The target is a type II toxin-antitoxin system RelE/ParE family toxin from Pseudobutyrivibrio.

Target sequence: MKIKYSPDAVDKLKDIKTVYGCKTYQKIRSSIQELSVMPKKGALVEDYIGIPNPYRCLHILKHYIFYRIDKNKKLIYITEVFNEREDFLNAMFGVNLRTQESVEYWGD

Starting minibinder sequence: QSMRGLMQALLKEKKKVKTREEFRELYREARRVKREFVRAYLAAGGSSSKSRLIAAAYIFLIKELLKSVARQLQ

Predicted structure:
């Protein structure tokens, strides 16, 4: 099956190469490429949250790879590459570099 | 209200959005729901790899929901 990357996934992979180096980047890219022959390797997201959705998740080198399989186009679409700590923290607070946890944000 | 229930409510509200003002309201509600997920994650201790994946999955789905509606309104 062919693999396509969303713009967000492309940008994140560039960041990974810059921040973590080429070796980490290549291992993540290599693990994603394995999906071309093993498309169901990632766990179903529905199995974790109980909500019907088309996504699967592959966990590699402290990153979650969210993707979906388009059987009609024989395509694997890499929707988002998500660092389990950095991107999780950013998602939690909605700002890039909050050095202190904002209790006011919780209360708002 | 469980994380699942909050997400299901967002998915229902998404279907009603036809205007930019309705999208602004959906976006505000999505941010509120995200804060509730964060509170629940932290209250549970937030240290297990399973709970982190579950939280990441919900956050991912909220982002995909918002992107989908934004594309429809363009």
């Amino acid at each position: 099956m062919k693999i396509k990357y969303s713009p967000d996934a492309v940008d994140k992979l560039k960041d990974i190469k810059t921040v973590y180096g080429c070796k980490t980047y290549q291992k993540i890219r290599s693990s994603i490429q394995e999906l071309s022959v093993m498309p169901k390797k990632g766990a179903l997201v529905e199995d974790y949250i109980g909500i019907p959705n088309p996504y699967r998740c592959l966990h590699i080198l402290k990153h979650y790879i969210f993707y979906r399989i388009d059987k009609n186009k024989k395509l694997i679409y890499i929707t988002e590459v998500f660092n389990e700590r950095e991107d999780f923290l950013n998602a939690m607070f909605g700002v890039n570099l909050r050095t202190q946890e904002s209790v006011e944000y919780w209360g708002d | 209200q469980s994380m699942r229930g909050l997400m299901q409510a967002l998915l229902k509200e998404k279907k009603k959005v036809k205007t930019r003002e309705e999208f602004r309201e959906l976006y505000r509600e999505a941010r509120r729901v995200k804060r509730e997920f964060v509170r629940a994650y932290l209250a549970a201790g937030g240290s297990s790899s399973k709970s982190r994946l579950i939280a990441a999955a919900y956050i991912f789905l909220i982002k995909e929901l918002l992107k989908s509606v934004a594309r429809q309104l363009q």

All structures here are predictions, and the binding outcomes are computed from them rather than measured.

## Trial 1: position 52

Swapping R to G at position 52 of the binder is predicted to be neutral. R52, on helix 3, rests against target E84 but sits near the like-charged R85, whereas glycine only grazes target Y64 and F88. Lost packing and relieved repulsion may cancel. The starting design stays.

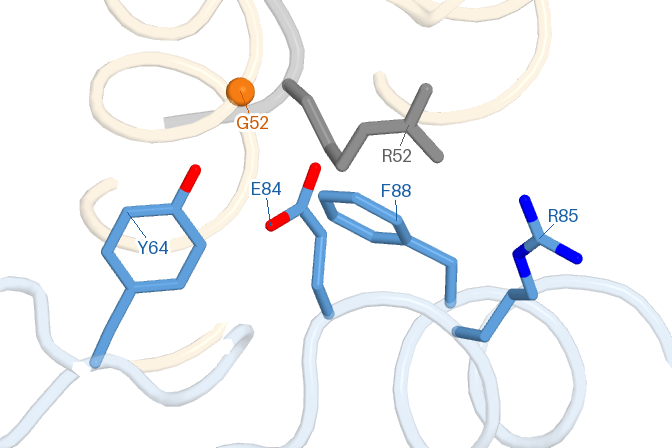
R to G at position 52, with the old side chain in gray, the new residue in orange, and target Y64, E84, R85 and F88 in blue. Dashes in these pictures mark polar contacts in a single prediction; the text counts only contacts that most of the models share.

## Trial 2: position 39

With R to L at position 39, predicted affinity is about unchanged, and the swap is dropped. Neither side chain on helix 2 keeps a lasting contact with the target. The pose moves and binder K34 loses its hydrogen bond to the target A91 backbone, at no evident cost.

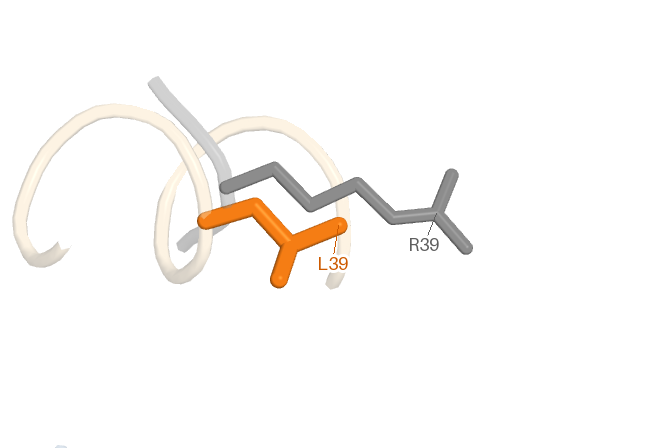
R to L at position 39, with the old binder overlaid on the new pose and no target residue near enough to draw.

## Trial 3: position 58

Changing Y to F at position 58 makes predicted binding stronger. The helix 3 tyrosine lies against target I49 and hydrogen bonds to its backbone, while phenylalanine meets target I51 instead. Binder M3 now reaches I49, and binder R4 leaves I51 and moves its hydrogen bond from the backbone of target I49 to G50. Removing the hydroxyl may let these residues settle better around this nonpolar patch. This becomes the best design so far.

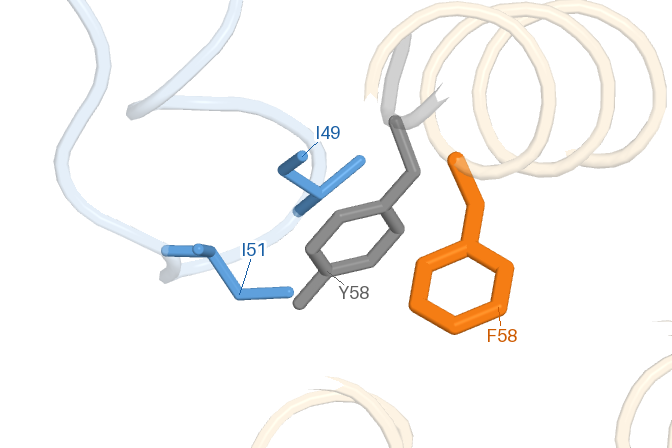
Y to F at position 58, beside target I49 and I51.

## Trial 4: positions 27 and 59

Two swaps, Y to E at position 27 and I to A at position 59, are together computed to be strongly unfavorable. On helix 2, Y27 leans on target L97 and W106, while glutamate finds no stable partner. On helix 3, I59 covers target A91 and M92, but alanine reaches only A91. The pose also changes. Lost hydrophobic packing is the likely cause, though neither swap can be singled out. Both are discarded.

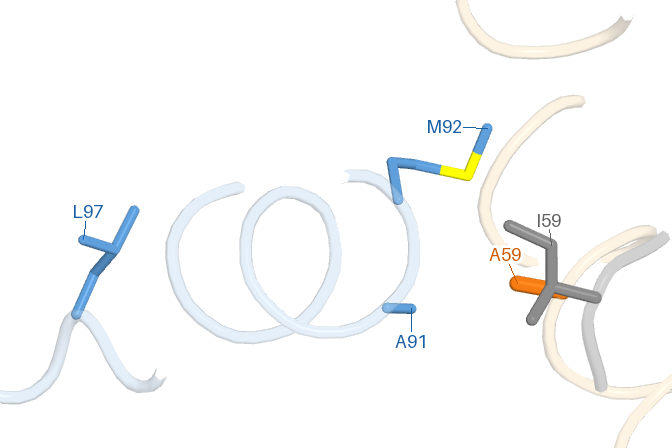
I to A at position 59, near target A91, M92 and L97.

## Trial 5: positions 57 and 64

Pairing A to G at position 57 with E to I at position 64 leaves predicted binding much the same. A57 touches target F66, while glycine only skims V45 and F66. Isoleucine loses the hydrogen bond from E64 to target Y55 but still lies against Y55 and T79 in a shifted pose. That bond may be dispensable, or the swaps may offset each other. Neither is kept.

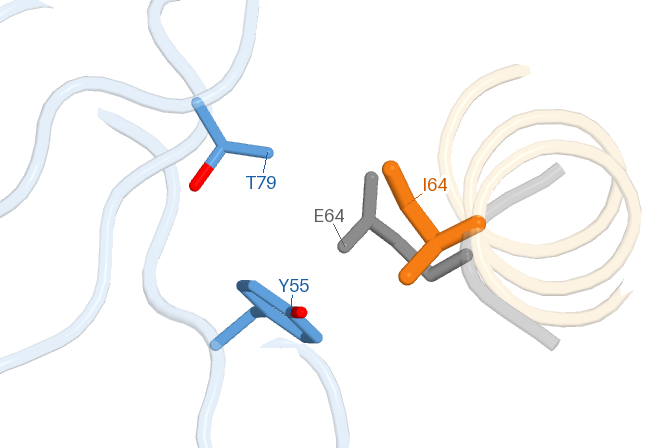
E to I at position 64, with target Y55 and T79.

## Trial 6: position 4

After R to M at position 4, predicted affinity falls sharply. The helix 1 arginine hydrogen bonds to the backbone of target G50, whereas methionine simply rests on G50 and I51. The binder shifts, and its M3 comes away from target I49. A hydrogen bond donor may help hold helix 1 against this loop, and R4 stays.

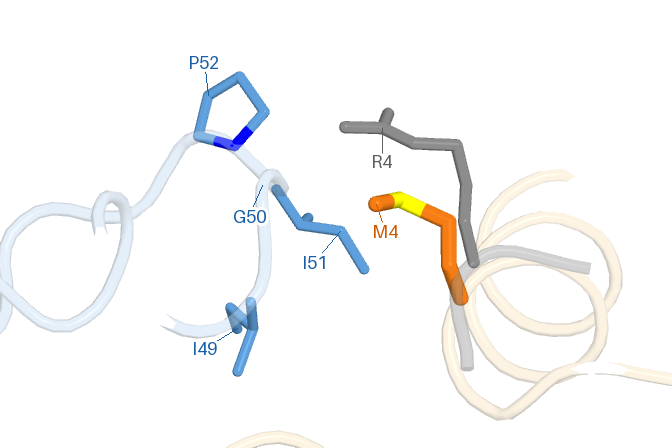
R to M at position 4, alongside target I49, G50, I51 and P52.

## Trial 7: position 66

The design with L to W at position 66 is expected to be a much weaker binder and is set aside. L66, on helix 3, contacts target L97. With tryptophan the binder cannot be placed reliably, so there are no new contacts to interpret. The large ring may simply not fit.

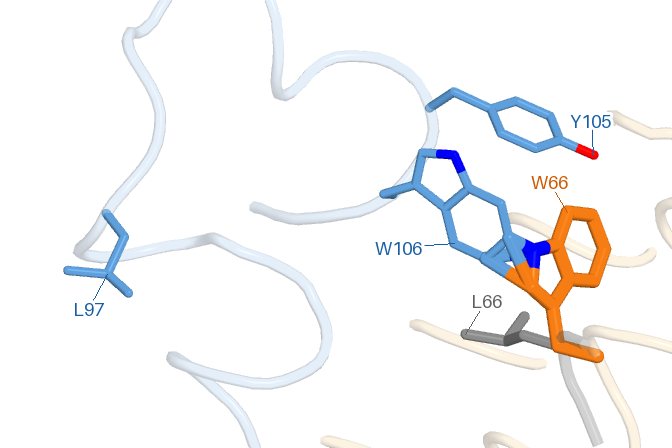
L to W at position 66, with target L97, Y105 and W106.

## Trial 8: position 53

Predicted affinity holds about level with L to V at position 53. Both side chains sit against target Y48 and Y64, and V53 adds a backbone hydrogen bond to Y64. A smaller aliphatic group seems sufficient at this helix 3 site but brings no clear gain, so L53 remains.

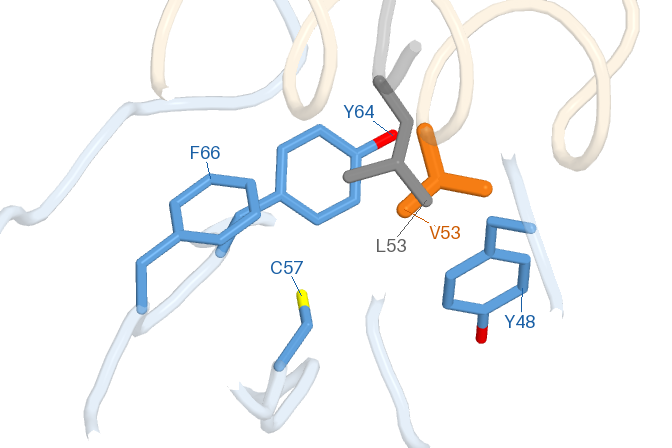
L to V at position 53, among target Y48, C57, Y64 and F66.

## Trial 9: position 63

The swap K to R at position 63 is predicted to be neutral and is not carried forward. Arginine keeps the salt bridge from helix 3 to target E80, adds one to D8, and trades contact with target L97 and T99 for A91. Either positive residue appears to suit this acidic spot.

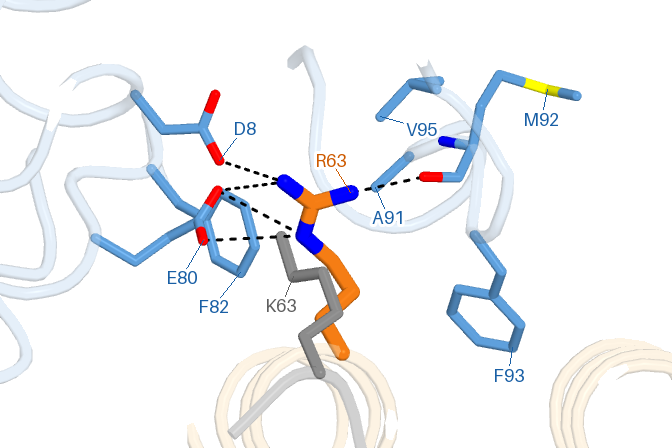
K to R at position 63, with target residues including D8, E80, F82 and A91.

## Trial 10: position 3

Changing M to V at position 3 makes little difference to predicted binding. Methionine on helix 1 touches target I49, and valine touches both I49 and I51. Either nonpolar side chain seems adequate for these isoleucines, and the best design so far keeps M3.

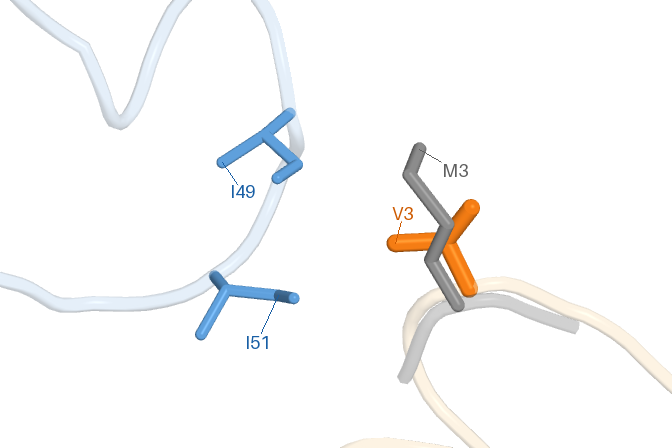
M to V at position 3, next to target I49 and I51.

## Trial 11: positions 50 and 57

With K to R at position 50 and A to M at position 57, predicted affinity rises. K50 only brushes target Y48, while arginine settles against it. A57 reaches just target F66, but methionine extends across V45, Y48, I49, C57 and F66. Binder K34 also gains contact with target M92.

A long, flexible side chain plausibly fills a hydrophobic hollow that alanine leaves open, although neither swap is tested alone. Both helix 3 swaps join F58 in the best design so far.

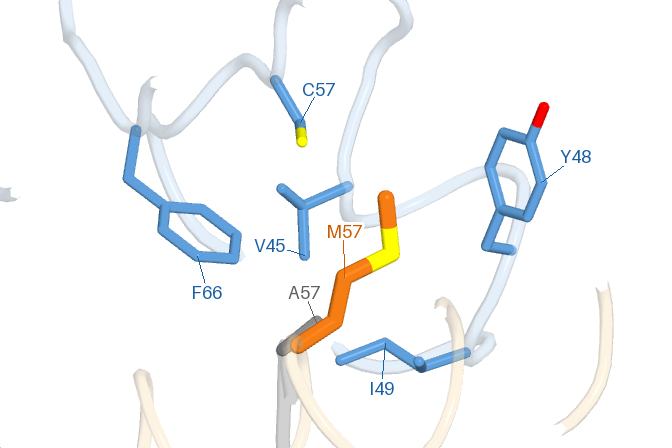
A to M at position 57, among target V45, Y48, I49, C57 and F66.

## Trial 12: positions 52 and 60

Combining R to E at position 52 with F to L at position 60 is predicted to be highly deleterious. R52 by now lies against target F88, while glutamate hardly reaches F88 or E84. F60 spans target Y55, F66, T79 and E80, and leucine gives up Y55 and T79. Binder R4 also loses its bond to target G50. Reduced aromatic packing and an acid placed near E84 could both contribute. The pair is dropped.

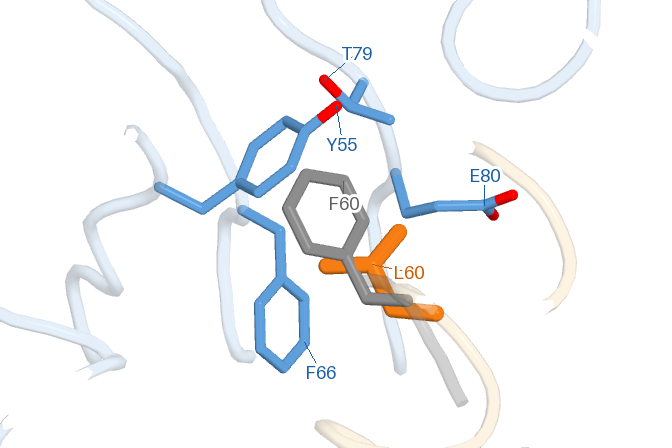
F to L at position 60, facing target Y55, F66, T79 and E80.

## Trial 13: positions 8 and 53

Swapping Q to R at position 8 and L to R at position 53 gives weaker predicted binding. Q8 on helix 1 has no lasting target contact, and R8 only grazes target G50. R53 retains leucine's contacts with target Y48 and Y64 and adds hydrogen bonds to Y48, H59 and Y64. However, the pose moves and binder M3, R4 and F37 lose their hold on the target, which may outweigh the new bonds. Neither swap is kept.

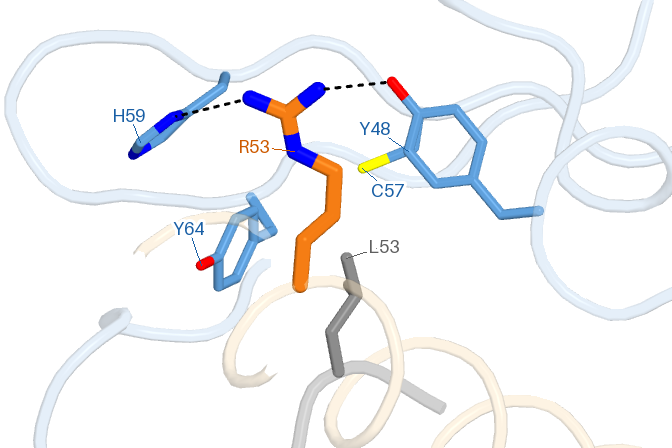
L to R at position 53, with target Y48, C57, H59 and Y64.

## Trial 14: positions 53 and 63

Together, L to Y at position 53 and K to R at position 63 are computed to be unfavorable, and both are discarded. Y53 keeps the contacts with target Y48 and Y64, and also touches C57 and bonds to its backbone. R63 keeps the target E80 salt bridge and gains D8, F82 and A91. In the altered pose, helix 2 makes new contacts, but its F37 and V38 leave target M92. R63 is predicted to be neutral in trial 9, which points tentatively to the tyrosine.

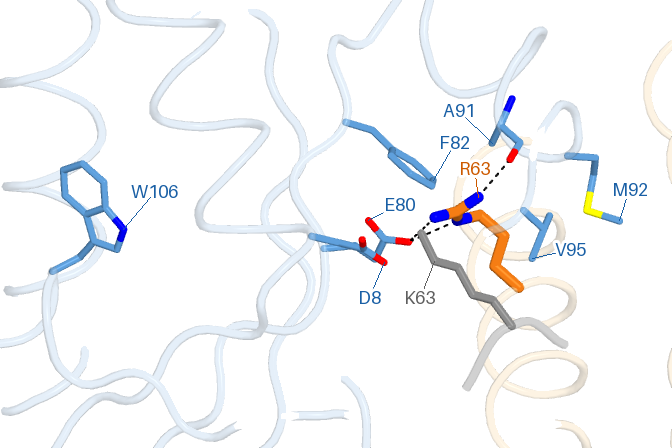
K to R at position 63, near target residues including D8, E80, F82 and A91.

## Trial 15: position 53

When L to R at position 53 is made alone, predicted affinity falls. Arginine forms the same hydrogen bonds as in trial 13 and the binder again shifts, parting its M3, F37 and V38 from target I49, M92 and F93, respectively. This swap therefore lowers predicted binding without R8. Larger polar residues here seem to gain local bonds at the expense of packing elsewhere. L53 stays.

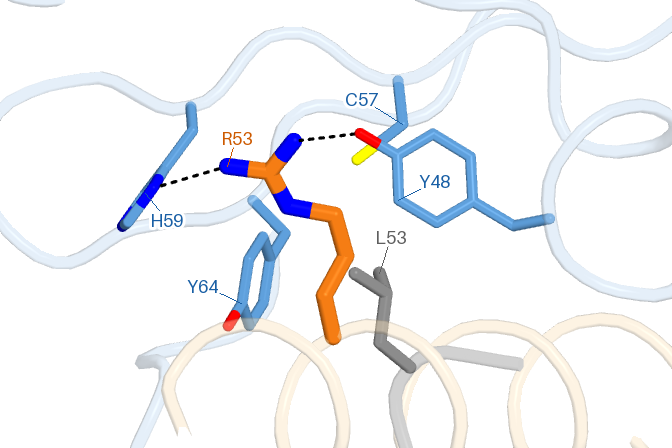
L to R at position 53, beside target Y48, C57, H59 and Y64.

## Trial 16: position 38

The design with V to I at position 38 is expected to bind about as well as the best design so far. Both residues on helix 2 meet target M92 and F93, so the extra carbon finds no new partner, and binder K34 slips off M92. V38 is retained.

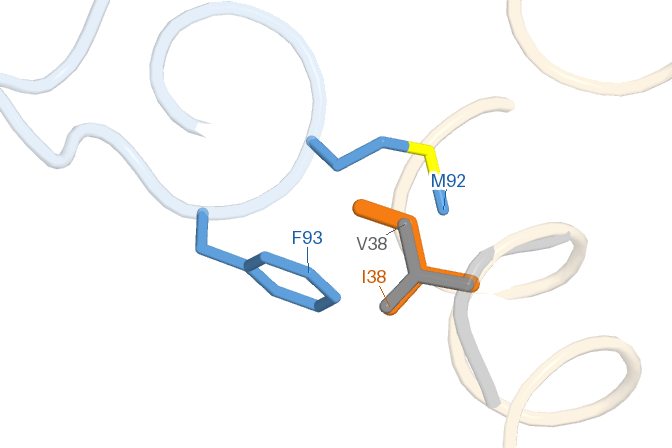
V to I at position 38, with target M92 and F93.

## Trial 17: position 56

For A to F at position 56, predicted binding is weaker. Alanine on helix 3 nestles against target Y64 and F82, and phenylalanine additionally reaches E84, D87, F88 and A91. The added contacts do not themselves explain the decline. The ring may crowd a tight site with acidic neighbors, and binder E64 now lies close to the like-charged target E80. The swap is dropped.

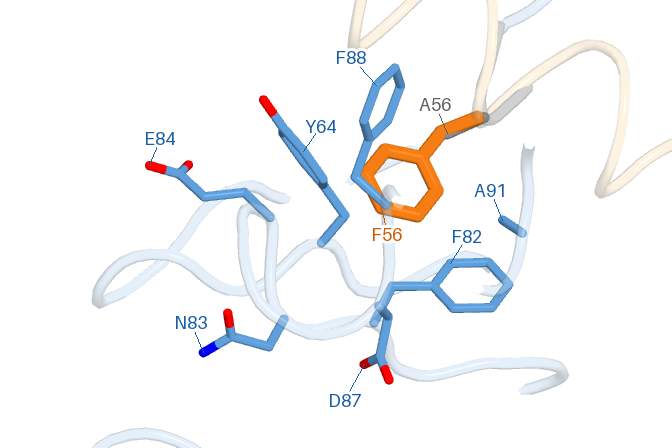
A to F at position 56, among target residues including Y64, F82, E84, D87 and F88.

## The final design

The best design overall comes from trial 11 and carries Y to F at position 58, K to R at position 50 and A to M at position 57. It is expected to be a much stronger binder than the start, and its interface is modelled with confidence.

Final sequence: QSMRGLMQALLKEKKKVKTREEFRELYREARRVKREFVRAYLAAGGSSSRSRLIAAMFIFLIKELLKSVARQLQ

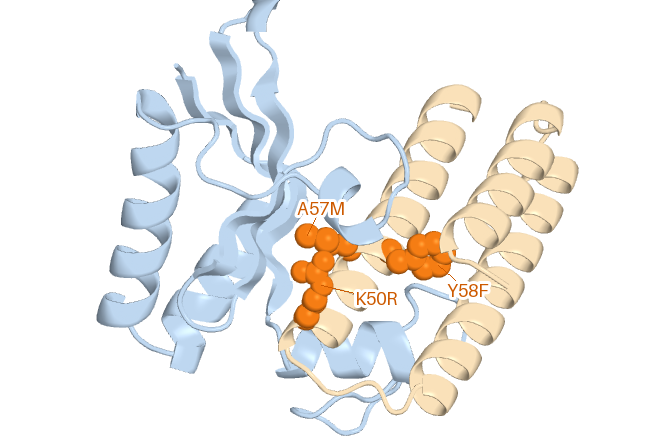
The whole final complex, with the target in pale blue, the binder in pale orange and the side chains that differ from the start as orange spheres.

## What this target wants

The predictions favor a largely hydrophobic face on binder helix 3. M57 lies among target V45, Y48, I49, C57 and F66, and R50, introduced with it, rests on Y48. An aromatic residue at binder position 60 spans target Y55, F66 and T79. Position 58 favors phenylalanine over tyrosine, 56 favors alanine over phenylalanine, and 53 suits leucine or valine. Positive residues at 63 and 67 pair with target E80 and D8.

The other helices support this face. On helix 1, the models favor R4 bonding to the target G50 backbone, with a nonpolar residue at position 3 against target I49. On helix 2, Y27 meets target W106, while F37, V38, Y41 and L42 cover the target patch of F88, M92 and F93.

The predictions disfavor large rings at binder positions 56 and 66, arginine and possibly tyrosine at 53, and methionine at 4. Paired swaps also caution against giving up the packing of Y27, I59 or F60. Extra hydrogen bonds appear to be a poor trade when they pull the binder off the target's hydrophobic patches.